# Fitting a minibinder to the HU beta subunit

The surface at issue runs across several helices and a beta sheet, with many hydrophobic side chains and a scattering of charged ones. It belongs to the beta subunit of HU, a bacterial DNA-binding protein.

Target sequence: MANLTKSDIIASVAEKSGLSRADAGRAVDGLLDTITEALKNGDAANFVGFGSFVARPRAARTGLNPQTKEPIQIAASTVPAFKAGKALKDAVK

Starting minibinder, 65 residues: DDDEEVFEFPDNVGGLSLREILLIIAAAPLLFLVARKNGLEDDPKVKRILKEAYEFMKKASEAAQ

Co-folded model of the target and the binder:
Amino acid sequence: MANLTKSDIIASVAEKSGLSRADAGRAVDGLLDTITEALKNGDAANFVGFGSFVARPRAARTGLNPQTKEPIQIAASTVPAFKAGKALKDAVK
Amino acid sequence: DDDEEVFEFPDNVGGLSLREILLIIAAAPLLFLVARKNGLEDDPKVKRILKEAYEFMKKASEAAQ
């Protein structure tokens, strides 16, 4: 699990693309920033064949405080989500 | 129909922050697109990395359930 690091990914991208590690690192960082900004704005980040990063709304709901037994309101929120594309699913078989 | 597999991510999974989770899963599309451009989609190393990223996303989504 912990072996798929940013460094490992950068090295592989540099090797496959012909970029230096410095250039590959900047590309990975830029990708993360772009996706984060898109989701913050309510947009999606689509990668044809791979999948899409989207922001999904989570409905507000009521929970219960176990100590006070008083209802608490869990606010609506937006969570990052990823929709896997067919090509990615096929590639990992 | 094309929403068959949607992975929602919590604030952390297994001690990884949301940013670290996003780092792992966002870098995989870059590798995938580069491999496609160079005709390396079937390279075993590329497929292994994509499979690990996919399994990571699956585990992260399951931990949020």

All structures and outcomes here are computed, not measured, with binding predicted from a model's score for the interface. Each mutant is built on the best design so far, the incumbent, and compared with it.

## The binder's strand and helices

What does F9L do in the binder's strand, where F9 has no reliable contacts because the starting design cannot be placed on the target with confidence?

Prediction: Modelled binding is essentially unchanged, and the starting design stays. The placement is still uncertain, so there are no contacts to interpret.

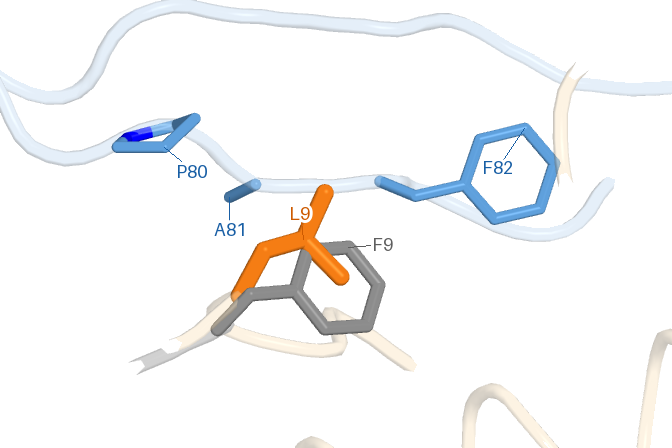
F9L near target P80, A81 and F82, with the old side chain in gray, the new one in orange and target residues in blue. Throughout, dashed lines are the polar contacts of just the one model drawn; only those that persist from model to model count as bonds in the text.

What about P29L, which replaces a proline in the first helix, likewise without defined partners?

Prediction: The modelled interaction gets far stronger, and this mutant becomes the incumbent. L29 nestles against target L31, F47, F50 and F53. Leucine probably both regularizes the helix, by restoring the backbone NH that proline lacks, and fills a hydrophobic patch.

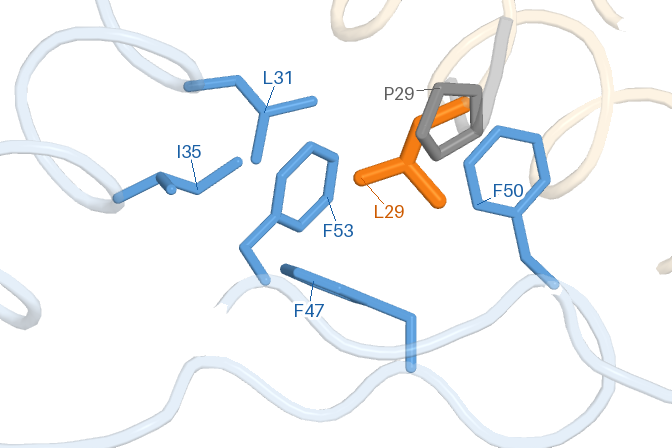
P29L with target L31, I35, F47, F50 and F53.

In the second helix, binder E52 rests on target L4. Does reversing its charge with E52K matter?

Prediction: The score hardly moves, and the change is dropped. K52 also rests on target L4, suggesting a contact made by side-chain carbons regardless of charge.

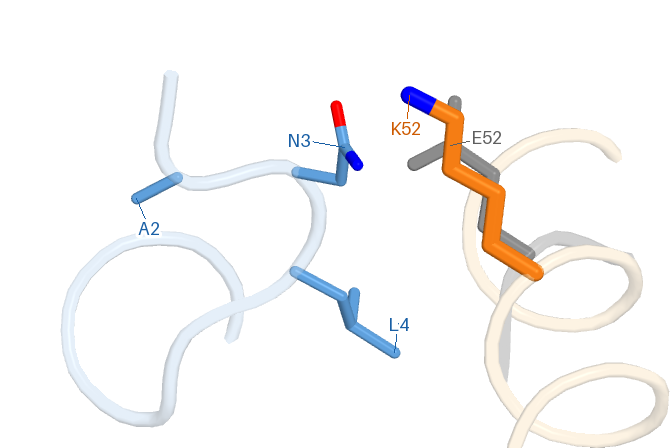
E52K beside target A2, N3 and L4.

Binder R19 lies against target L32 and forms a salt bridge with D33, while binder M57 meets target F82. How does R19V+M57L fare?

Prediction: The pair is expected to hurt and is discarded. V19 only grazes target L32, and L57 has no lasting contact. Elsewhere, target F82 trades binder F9 for F7 and I25, and binder P10 reaches target V79. Losing the salt bridge, the methionine's packing or both could be responsible.

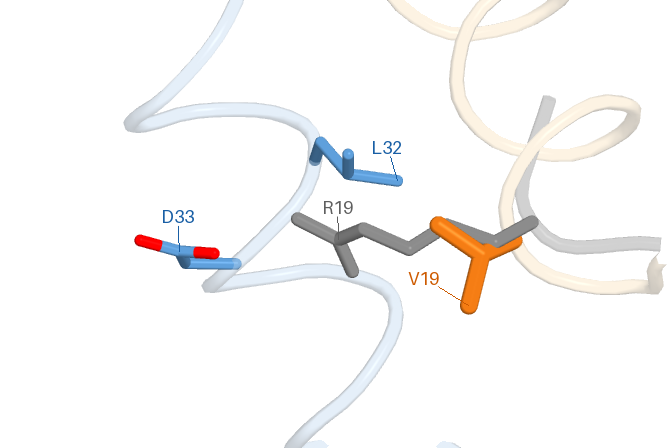
R19V with target L32 and D33.

Binder F32 covers target G49, F50 and A87, and binder K45 pairs with target E15. What follows from F32Q+K45E?

Prediction: Computed binding is about the same, so the incumbent stays. Q32 keeps target F50 and hydrogen-bonds to the G49 backbone. E45 sits near the like charge of target E15, but gains a salt bridge with K16 and a hydrogen bond to S12. Gains and losses may cancel.

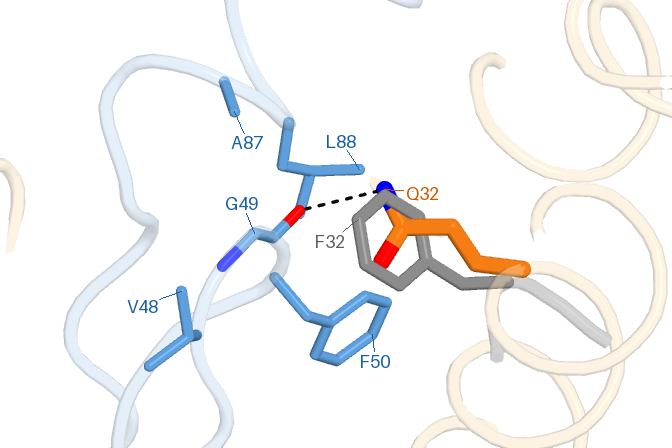
F32Q among target V48, G49, F50, A87 and L88.

Binder L23 leans on target K6 and L32, whereas binder K59 has no consistent partner. What does L23G+K59E do?

Prediction: The mutant is superior by the score, and both changes are kept. G23 merely brushes target K6, V28 and L32, E59 stays clear of the target, and binder I24 now meets target K6. Removing bulk may let the helix settle, but the charge reversal could also contribute.

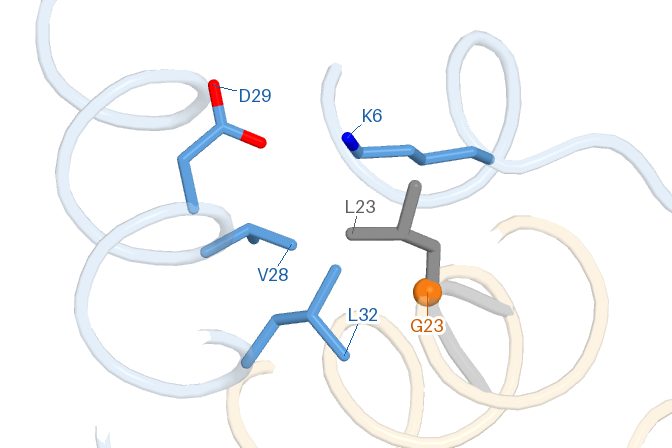
L23G with target K6, V28, D29 and L32.

## Around the strand pairing

Binder F9 now makes a backbone hydrogen bond with target P80 and lies along P80, A81 and F82, while binder D2 has no stable contact. How does D2E+F9L compare?

Prediction: Expected binding is practically unchanged, and neither change is adopted. E2 remains free. L9 keeps the bond and the packing at target P80 but loses A81 and F82, while binder L22 picks up target F53. The backbone pairing may matter more than the ring.

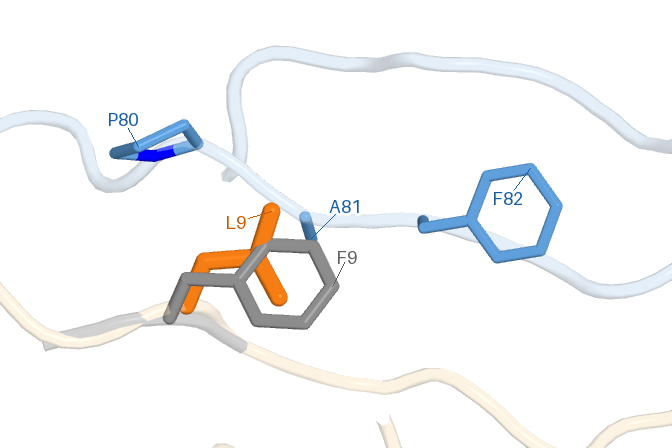
F9L alongside target P80, A81 and F82.

Binder L22, in the first helix, only skims target L32. What happens with L22R?

Prediction: The modelled interaction gets weaker, so leucine stays. R22 does lie against target L32, and binder D3, F7 and L29 gain contacts, but binder F9, L18 and I25 lose target A81, P80 and F50, respectively. A long, charged side chain may unsettle the hydrophobic packing nearby.

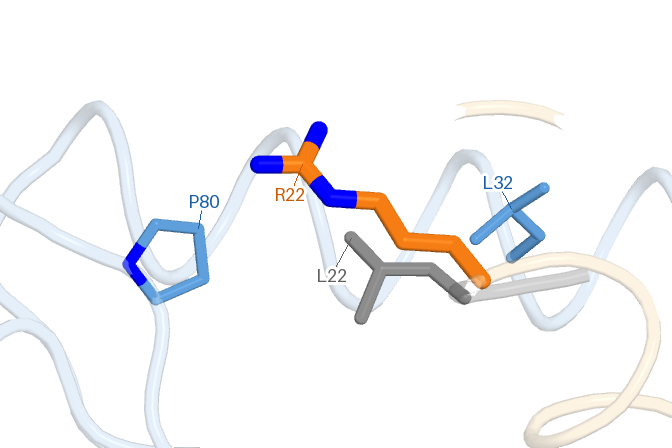
L22R with target L32 and P80.

Neither V13, in a binder loop, nor S61, in the second helix, holds a contact with the target. What comes of V13M+S61H?

Prediction: The pair is expected to help and joins the incumbent. Neither new side chain engages the target. Binder F7 gains packing on target F82 and binder E8 loses packing on target R56, but these shifts do not clearly explain the result.

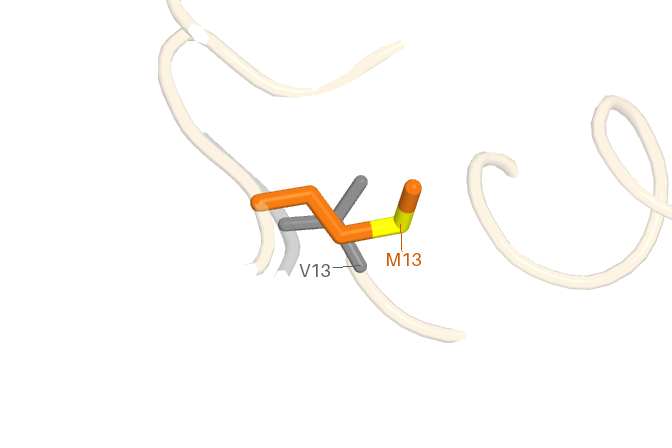
V13M, with no target residue near enough to be drawn.

## The target's helices and the edge of its sheet

Binder K47 grazes target A91, and binder K51 rests on target V92. What if both become hydrophobic, in K47M+K51F?

Prediction: The mutant is level with the incumbent by the score and is set aside. M47 and F51 repeat the lysines' contacts, while binder N38 gains a hydrogen bond to the backbone of target K16. Extra hydrophobicity alone seems to offer little here.

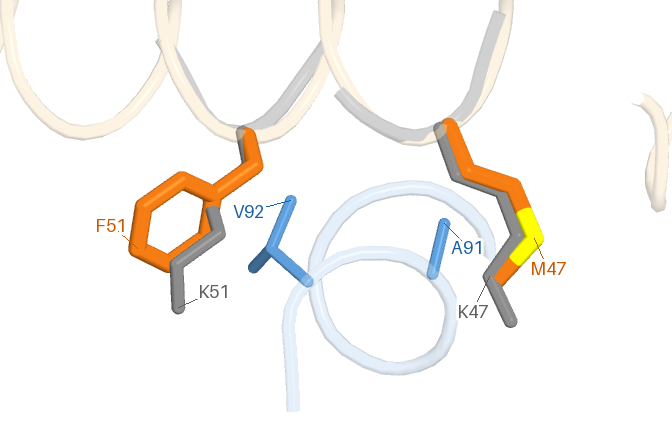
K47M+K51F beside target A91 and V92.

Binder D3 lightly touches target K89, and binder Y54 sits among target A84, L88, K89 and V92. What is the effect of D3W+Y54Q?

Prediction: Computed binding is reduced, and the incumbent stands. W3 finds target K83, but Q54 retains only a faint contact with target V92, and binder F7 leaves target F82. Losing the tyrosine's broad packing is the likelier cause, though neither change is tested alone.

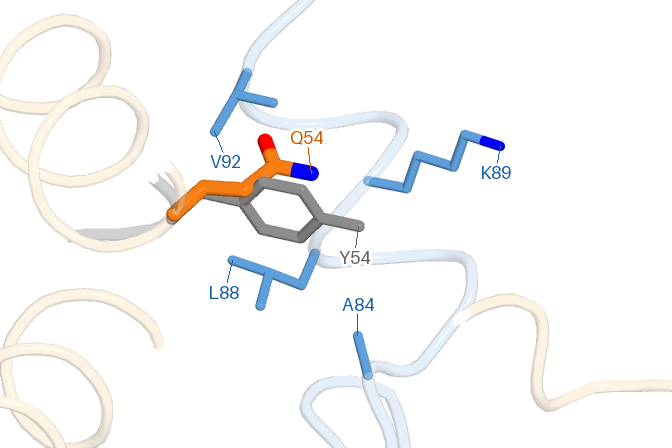
Y54Q with target A84, L88, K89 and V92.

Binder L30 contacts target V13, A27 and V28, and binder I49 contacts target I9. Where does L30R+I49Y land?

Prediction: It is expected to make little difference and is not retained. R30 keeps those partners and adds target L31, while Y49 spreads over target L4, D8, I9 and S12. Arginine's carbon chain may stand in for leucine; the contacts do not show why wider coverage brings no gain.

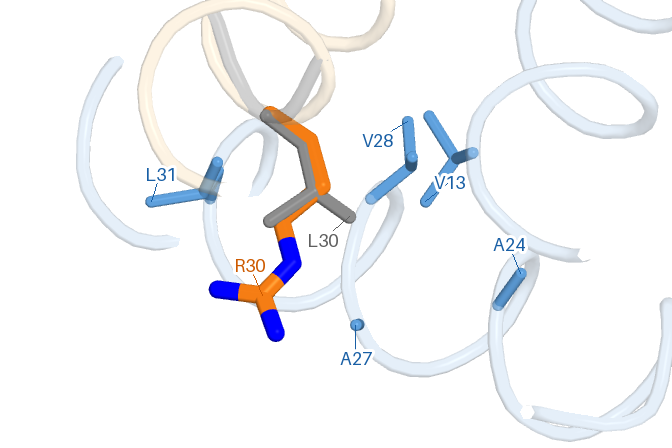
L30R among target V13, A24, A27, V28 and L31.

Binder E8 forms a salt bridge with target R56 and touches V79, while binder A27 fits against target I9 and V28. What does E8W+A27V bring?

Prediction: The modelled interaction gets far weaker, and both changes are rejected. W8 lies on target R56, R58 and V79 without the salt bridge, and V27 meets target K6, I9, I10 and V28. Binder I24 loses target L4 and K6, and binder F7 loses target F82. The missing charge, crowding by the branched valine or both may be at fault.

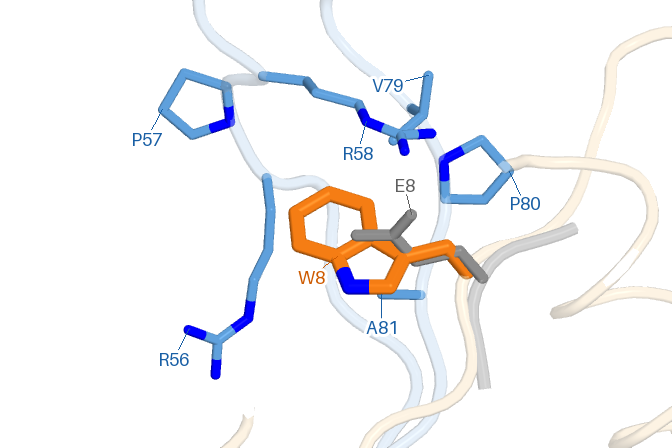
E8W with target R56, P57, R58, V79, P80 and A81.

Binder E41, in a loop, has no regular partner, and binder K47 still just brushes target A91. How does E41L+K47Y perform?

Prediction: Modelled binding is improved, giving a new incumbent. L41 stays off the target, while Y47 lies along target A91, V92 and K93 and hydrogen-bonds to the K93 backbone. Binder K51 gains a hydrogen bond to the backbone of target V92, and target L88 exchanges binder L50 for F32. Tyrosine's ring and hydroxyl plausibly suit this chain end, although L41 may contribute.

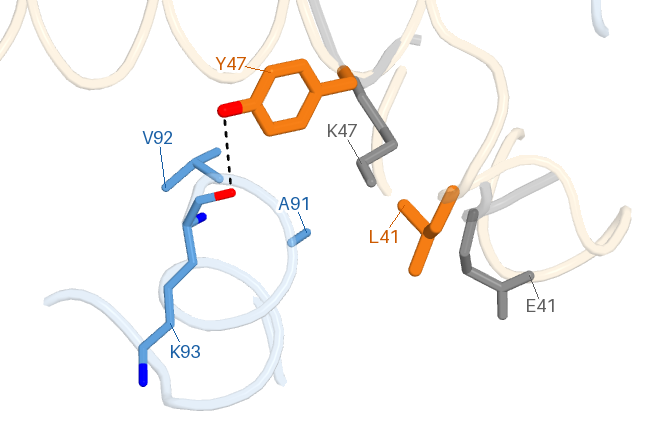
E41L+K47Y with target A91, V92 and K93.

With binder F9 along target P80, A81 and F82, and binder Y47 along target A91, V92 and K93, what does F9L+Y47K do?

Prediction: The mutant is inferior by the score and is dropped. L9 again keeps only target P80, as binder L22 gains target F53. K47 hydrogen-bonds to the backbone of target A91 but lacks the tyrosine's packing, and binder K51 loses its bond to target V92. Since F9L makes little difference in earlier mutants, Y47K is the more probable cause.

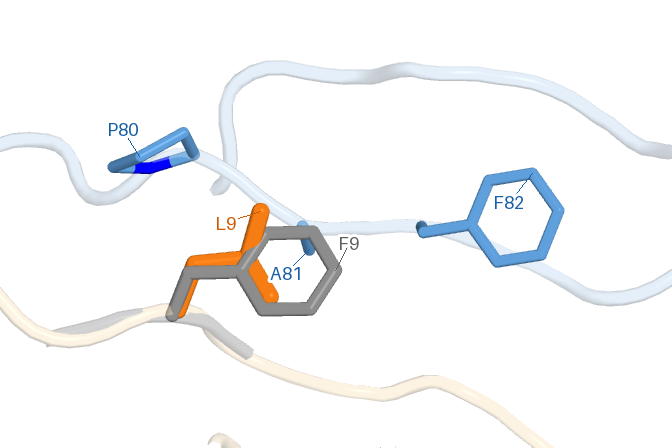
F9L next to target P80, A81 and F82.

Binder L33 makes no persistent contact, and binder E52 still rests on target L4. What results from L33M+E52K?

Prediction: Expected binding stays about where it is, and so does the incumbent. M33 reaches target L31 and K52 keeps target L4. The added contact may be redundant, since binder L29 also covers target L31.

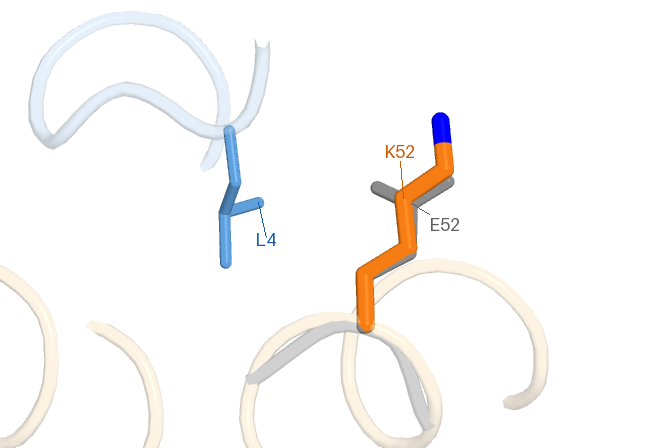
E52K beside target L4.

## The whole interface

The best design carries V13M+L23G+P29L+E41L+K47Y+K59E+S61H. Its predicted binding is far stronger than that of the start, and its interface is modelled with confidence.

Final sequence: DDDEEVFEFPDNMGGLSLREILGIIAAALLLFLVARKNGLLDDPKVYRILKEAYEFMKEAHEAAQ

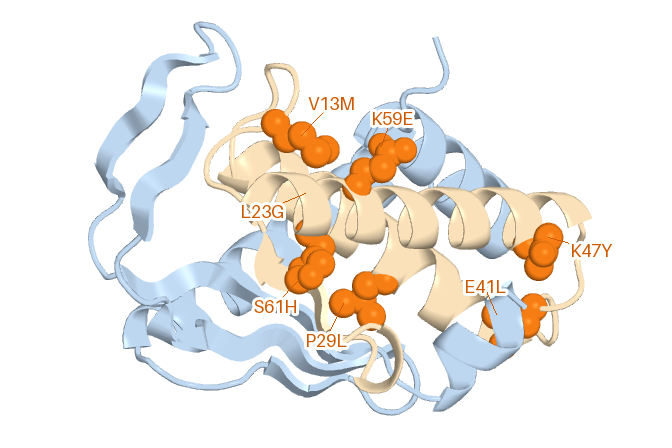
The final complex, with the target in pale blue, the binder in pale orange and side chains that differ from the start as orange spheres.

The predictions favor, above all, a helix-friendly hydrophobic residue at binder position 29, facing target L31, F47 and F50, with binder I25 covering target F50 and F53 beside it. They also favor a strand whose backbone pairs with target P80, F82 and A84. On the less direct evidence of paired changes, they prefer tyrosines at binder positions 47 and 54 against the target's C-terminal end, an acid at 8 facing target R56 and R58, arginine at 19 opposite target D33, methionine at 57 on target F82, and small residues at 23 and 27.

Binder positions 9, 30, 32, 45, 49, 51 and 52 appear more tolerant. The predictions argue against proline at 29 and arginine at 22, and more tentatively against enlarging position 27, removing either tyrosine, or trading the salt bridges at 8 and 19 for hydrophobic contact.